How does a small helical protein grip a surface that is partly oily and partly charged? This site on an SDR family oxidoreductase from Rhodococcus mixes hydrophobic side chains with histidines and aspartates. A binder has to cover the greasy parts without cutting polar groups off from water and leaving them unpaired.

The target sequence: MDSTQLNPQTKPTRDRLVLVTGVEQPEGTSAARTLGMHGFDVIAHSFTSEAAEQIAQDITGIGGRATAAVADLSIGGEVDRLFTAVEDTHGQIDTVIHAAWIPGPESTGTSLQSIHPHDWDRFLHAHLRMLFTTVRRAMQSMSDRNHAGSIVTVVGVDRSAADTGEATLARQVIGGAIEAFTAAAAHDISARTVQVNTIRLVDELPSPAFSGEHITPDFDTALVFLADPAHHSWSGKVLSAPTPAPAARFADVH

The starting minibinder, 64 residues long: SRRKELYREHLEKLKKAKSPEERRRIKNEYLKKMQMDVYEKLIEILGEEELPEPAKKFLEEYRD

All structures and outcomes here are predicted by a model, and none is measured. Each candidate makes one or more swaps in the binder and is compared with the running best from which it is built.

## Candidate 1: position 28

Q: Asn28, in the binder's second helix, has no steady contact with the target. What does Asn28→His do?

A: It is predicted to be harmless but no help, so the starting design stays. The pose shifts, yet histidine finds no lasting partner either, which probably explains the tie.

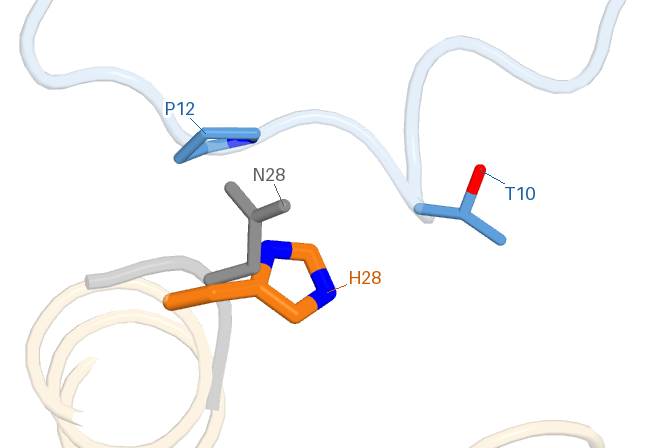
Asn28→His, with the old side chain in gray, the new one in orange, and target Thr10 and Pro12 in blue. The close-ups each come from a single predicted structure, whose polar contacts are dashed; the discussion ignores those that don't recur across predictions.

## Candidate 2: positions 30 and 35

Q: Tyr30 hydrogen-bonds to the backbone of target Met37, while Gln35 packs against and hydrogen-bonds to target His231. How does Tyr30→Pro + Gln35→Asn fare?

A: The pair is predicted to destabilize the complex severely, and no reliable pose emerges. Proline tends to break helices and asparagine has less reach than glutamine, so either could be responsible.

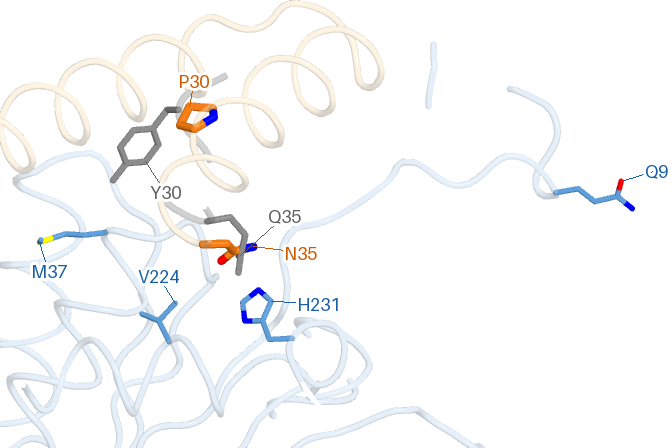
Tyr30→Pro + Gln35→Asn, with target Met37, Val224 and His231.

## Candidate 3: positions 41 and 61

Q: Lys41 grazes target Asp218 and Thr221, and Glu61, in helix 3, has no steady partner. What about Lys41→Phe + Glu61→Arg?

A: This is a poorer predicted binder, with no dependable placement on the target. Losing a positive charge near an aspartate may hurt, though the two swaps cannot be separated.

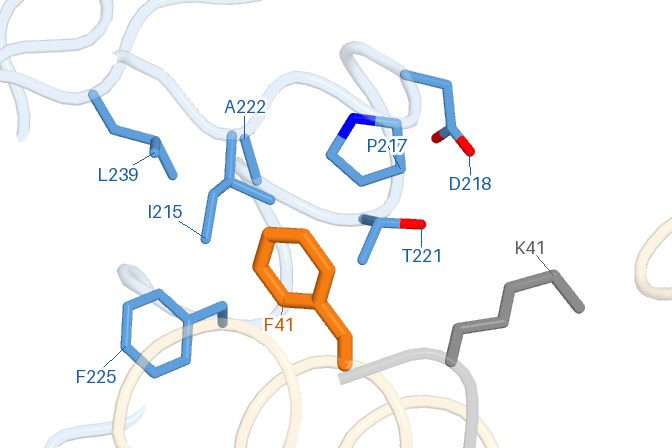
Lys41→Phe, with target Pro217, Asp218, Thr221 and Phe225.

## Candidate 4: position 39

Q: Tyr39, in helix 2, rests against target His231. What happens with Tyr39→Arg?

A: The candidate underperforms in silico, and its pose is uncertain. The target histidine plausibly prefers an aromatic neighbor to a flexible, positively charged one.

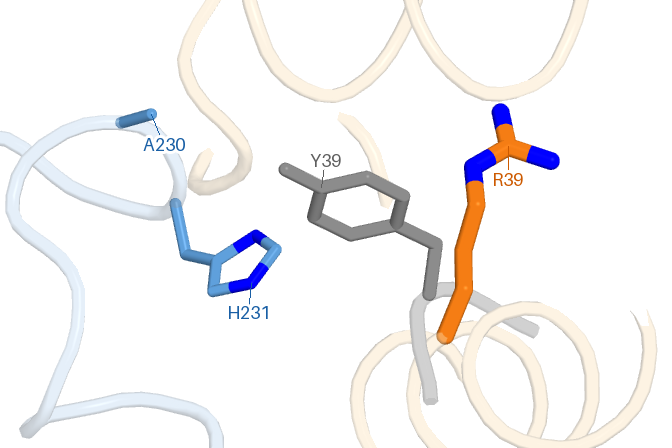
Tyr39→Arg, with target Ala230 and His231.

## Candidate 5: position 57

Q: Lys57, in helix 3, makes no lasting target contact. Does Lys57→Val matter?

A: Predicted binding is essentially unchanged, and the swap is not kept. Although the pose moves, valine also stays out of the interface.

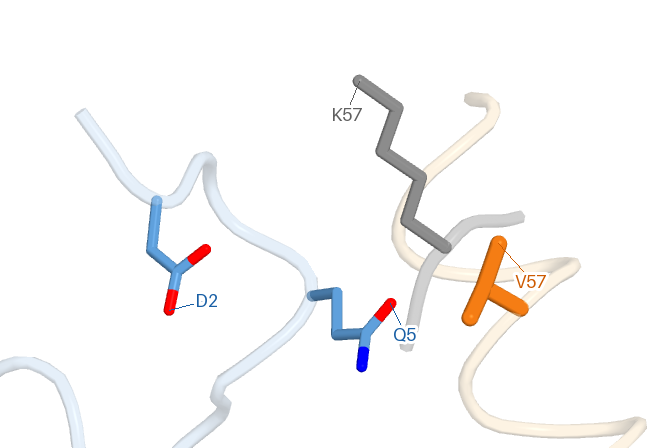
Lys57→Val, with target Asp2 and Gln5.

## Candidate 6: positions 38 and 39

Q: Val38 sits against target Val224, and Tyr39 against target His231. What comes of Val38→Ser + Tyr39→Arg?

A: The result is a far poorer predicted binder, without a trustworthy pose. The drop exceeds that for arginine alone, suggesting that polar serine gives up a useful hydrophobic contact.

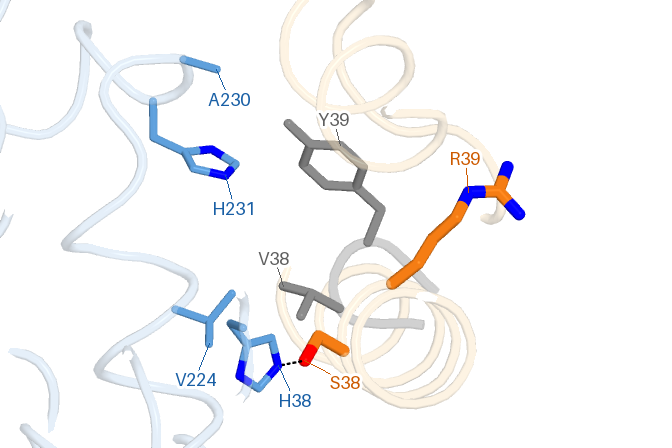
Val38→Ser + Tyr39→Arg, with target His38, Val224 and His231.

## Candidate 7: positions 38 and 55

Q: Val38 meets target Val224, whereas Ala55, in helix 3, has no regular partner. How does Val38→Ala + Ala55→Met compare?

A: It underperforms badly in silico and cannot be placed with confidence. Alanine may be too small to cover target Val224, but the methionine could share the blame.

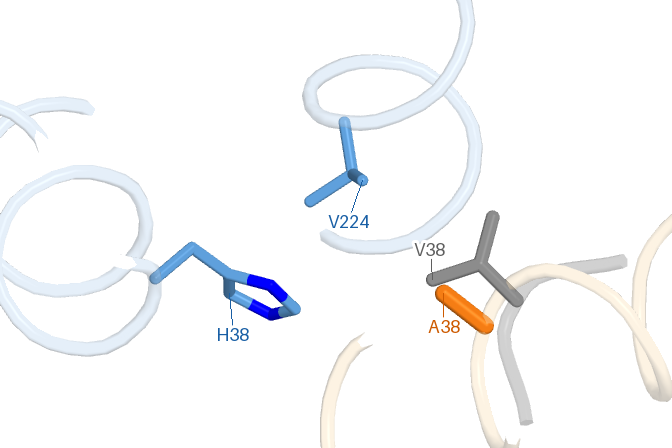
Val38→Ala, with target His38 and Val224.

## Candidate 8: positions 7 and 31

Q: Tyr7, in helix 1, lies against target Met37 and Ile62 and hydrogen-bonds to the latter's backbone. Leu31 touches target His38. What does Tyr7→Thr + Leu31→Tyr do?

A: Together they are predicted to be harmless, and the starting design remains. Thr7 only brushes target Met37, while Tyr31 spreads over target Met37, His38 and Gly39. In the shifted pose, binder His10 and Leu11 reach target Ile62, but binder Tyr30 and Gln35 lose their hydrogen bonds. Gains and losses seem to cancel.

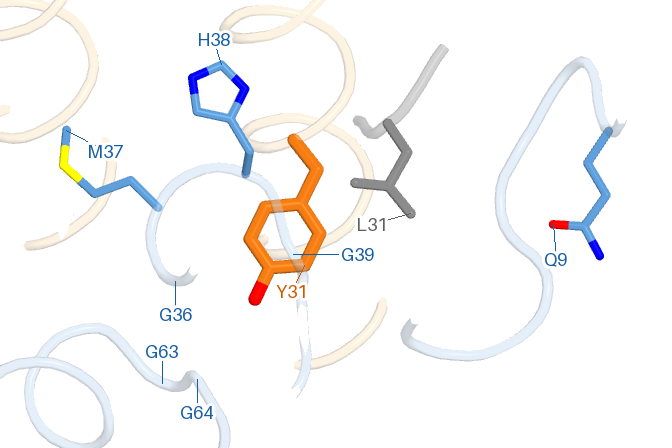
Leu31→Tyr, with target Met37, His38 and Gly39.

## Candidate 9: positions 28 and 55

Q: Neither Asn28 nor Ala55 engages the target consistently. What follows from Asn28→Ile + Ala55→Val?

A: The candidate ties in silico and is set aside. The pose shifts and Val55 reaches target His231, while Ile28 remains unengaged. An added contact need not bring a predicted gain.

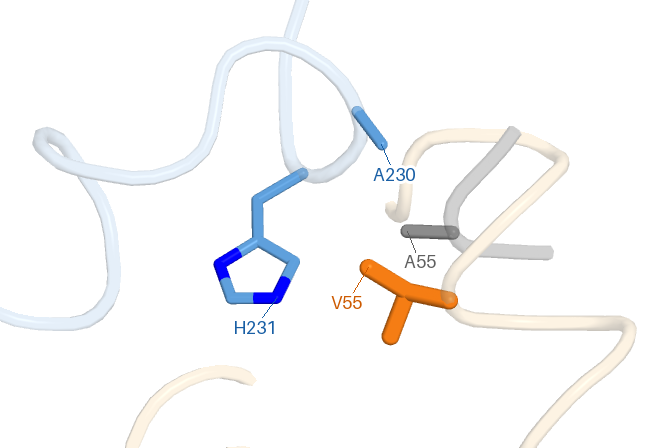
Ala55→Val, with target Ala230 and His231.

## Candidate 10: position 42

Q: Leu42, in helix 2, nestles against target Thr221 and Phe225. What is the effect of Leu42→Met?

A: The swap is predicted to stabilize the complex, and this becomes the running best. Met42 keeps both partners and adds target Pro217, and the pose shifts to bring binder Val38 against target Phe225. A longer, unbranched side chain may follow this largely nonpolar surface more closely.

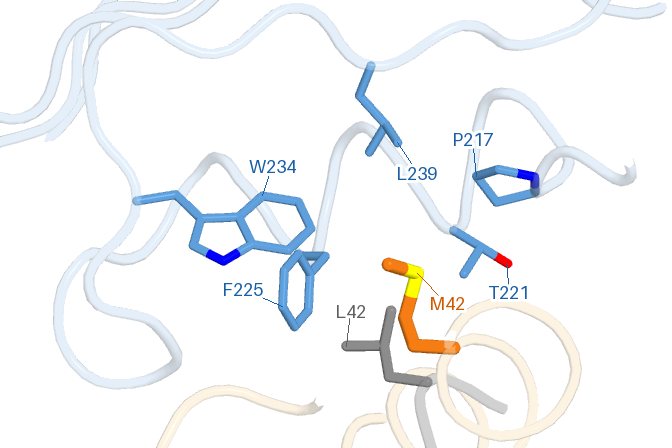
Leu42→Met, with target Pro217, Thr221 and Phe225.

## Candidate 11: position 45

Q: One helical turn along, Ile45 presses on target Ile215, Thr216 and Pro217. How does Ile45→Ala fare?

A: It is a much better predicted binder, and Ala45 joins Met42 in the running best. Alanine retains only target Thr216, but binder Lys41, Met42 and Leu46 now meet target Pro217, Thr216 and His214, respectively, as Met42 leaves Pro217. Trimming a bulky branch probably lets the helix settle against this target loop.

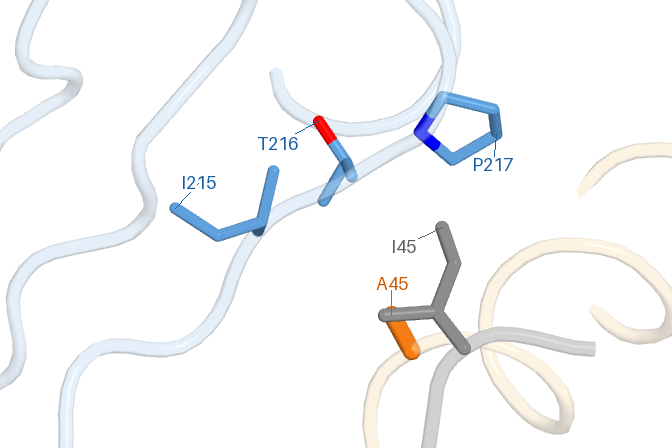
Ile45→Ala, with target Ile215, Thr216 and Pro217.

## Candidate 12: position 52

Q: Pro52, in the loop before helix 3, touches target Phe225, His231 and Trp234. What does Pro52→Phe bring?

A: It is predicted to be harmful. Of those three partners, phenylalanine keeps only Trp234. Proline's compact ring and constrained backbone may be what fits the binder's loop into this corner.

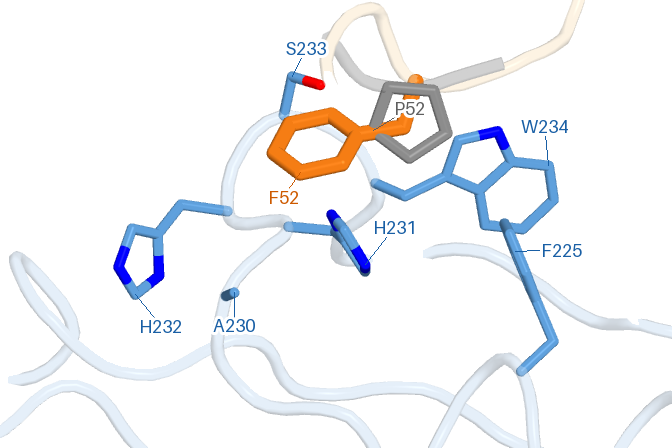
Pro52→Phe, with target Phe225, His231 and Trp234.

## Candidate 13: positions 35 and 41

Q: In the running best, Gln35 only skims target Val224 and Asp228, and Lys41 leans on target Pro217. What about Gln35→His + Lys41→Met?

A: The pair is predicted to destabilize the complex strongly. Both new residues keep their predecessors' contacts, while target His231 passes from binder Pro52 to Pro54. These small changes do not explain so large a loss.

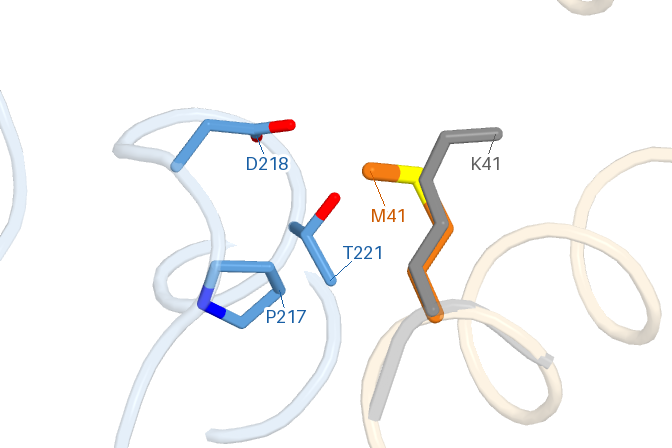
Lys41→Met, with target Pro217, Asp218 and Thr221.

## Candidate 14: position 55

Q: Ala55 now makes glancing contact with target His231. What happens with Ala55→Phe?

A: A much poorer predicted binder results. Phe55 reaches target Phe225 and forms a backbone-to-backbone hydrogen bond with target His231, but binder Pro52 loses that histidine and binder Lys41 loses target Pro217. The large ring may make its contacts at the expense of a better arrangement.

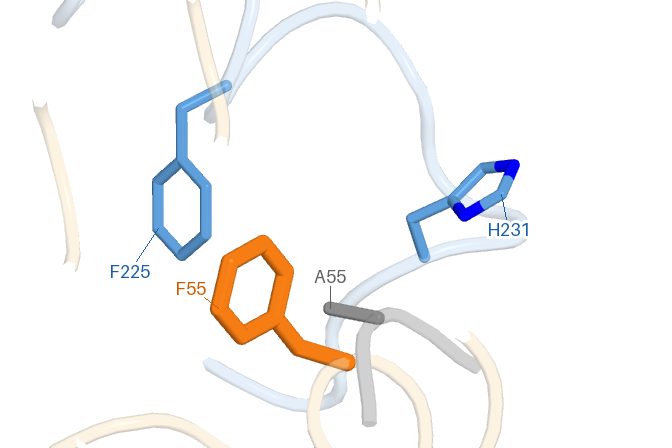
Ala55→Phe, with target Phe225 and His231.

## Candidate 15: position 46

Q: Leu46, late in helix 2, contacts target His214 and Trp234. How does Leu46→Tyr compare?

A: It underperforms in silico by a wide margin. Tyrosine keeps both partners and hydrogen-bonds to target Thr216, but the pose shifts, separating binder Met42 from that threonine and binder Pro52 from target His231. Accommodating the hydroxyl-tipped ring may cost more than the new bond returns.

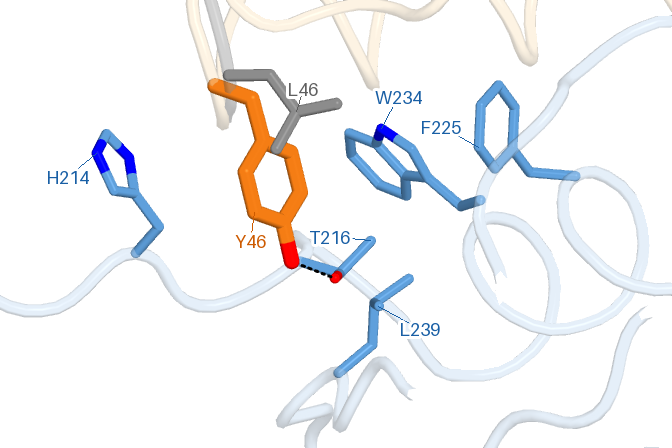
Leu46→Tyr, with target His214, Thr216 and Trp234.

## Candidate 16: positions 3 and 46

Q: Arg3, in helix 1, forms a salt bridge with target Asp218 and a hydrogen bond to target Thr221. Leu46 touches target His214 and Trp234. What does Arg3→Lys + Leu46→Phe do?

A: The combination is predicted to be harmless, leaving the running best in place. Lys3 makes only faint contacts, while Phe46 adds target Ile215 and Thr216. Binder Lys41 takes over the bridge to target Asp218, though binder Lys27 loses its own to target Asp15. The tie hints that tyrosine's hydroxyl is the trouble at position 46, but the second swap clouds the comparison.

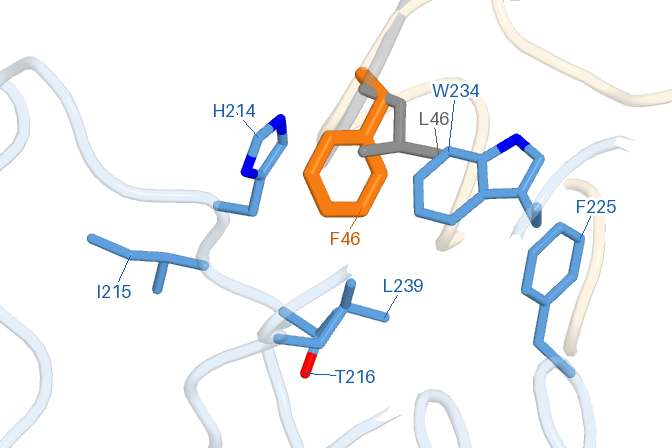
Leu46→Phe, with target His214, Ile215, Thr216 and Trp234.

## Candidate 17: positions 4 and 50

Q: Lys4, in helix 1, rests on target Val253, and the loop residue Glu50 just reaches target Trp234. Does Lys4→Gln + Glu50→Gln change things?

A: In silico it is a draw, and neither swap is kept. Gln4 has no steady partner, while Gln50 makes a backbone hydrogen bond to target Trp234, perhaps an even trade.

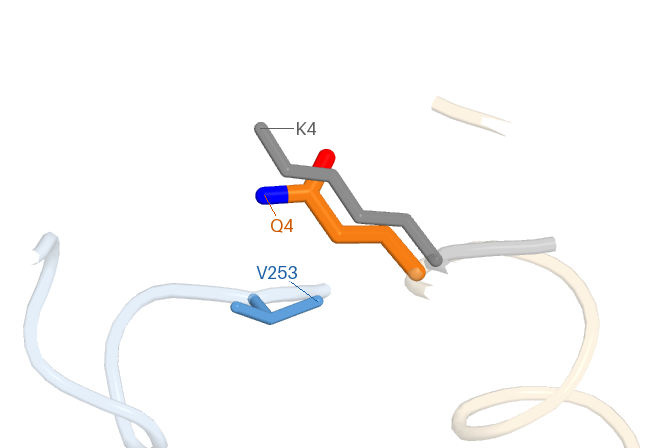
Lys4→Gln, with target Val253.

## Candidate 18: positions 7 and 46

Q: Tyr7 touches target Met37 and hydrogen-bonds to the backbone of target Ile62, while Leu46 meets target His214 and Trp234. What comes of Tyr7→His + Leu46→Ile?

A: The pair outperforms the running best in silico, and both swaps are kept. His7 preserves tyrosine's contacts and also packs against target Ile62. Ile46 holds only target Trp234, and binder Met42 and Ala45 replace Lys41 against target Pro217. The more compact side chains may seat the helices better, but neither swap can be credited alone.

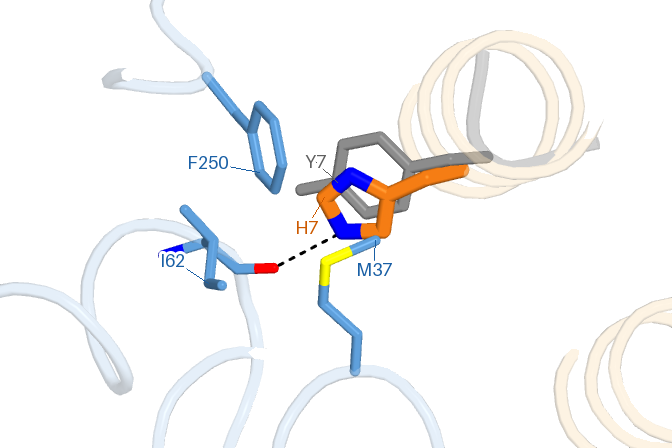
Tyr7→His, with target Met37, Ile62 and Phe250.

## What this target wants

The overall best is candidate 18, which carries Tyr7→His + Leu42→Met + Ile45→Ala + Leu46→Ile. It is a far better predicted binder than the starting design, with a confidently modelled interface.

Its sequence: SRRKELHREHLEKLKKAKSPEERRRIKNEYLKKMQMDVYEKMIEAIGEEELPEPAKKFLEEYRD

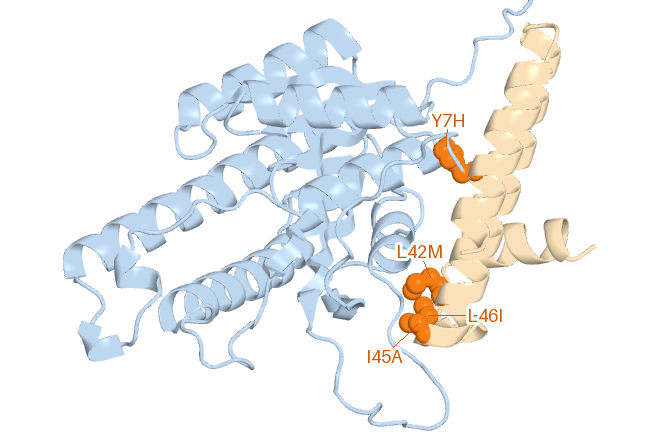
The final complex, with the target in pale blue, the binder in pale orange, and side chains that differ from the start as orange spheres.

The predictions favor a closely fitted hydrophobic face on binder helix 2. That means valine at 38 against target Val224 and Phe225, an aromatic tyrosine at 39 against target Phe225 and His231, and flexible methionine at 42 across target Pro217, Thr221 and Phe225. Position 45 does much better small. Position 46 suits a nonpolar side chain beside target Trp234, and proline at 52 fits among the target's rings.

Around this core, the favored design hydrogen-bonds to the target backbone through His7 and Tyr30, and covers target His38 with Leu31 and Met34. Binder Arg3 and Lys27 pair with target Asp218 and Asp15, although one candidate loses both bridges and gains another without a predicted penalty.

The predictions disfavor arginine at binder position 39, tyrosine at 46, and phenylalanine at 52 or 55. Paired swaps also caution, less firmly, against shrinking Val38, putting proline in helix 2, or replacing Gln35 or Lys41. At this site, modelled binding seems to depend more on how the whole helix sits than on how much any one side chain touches.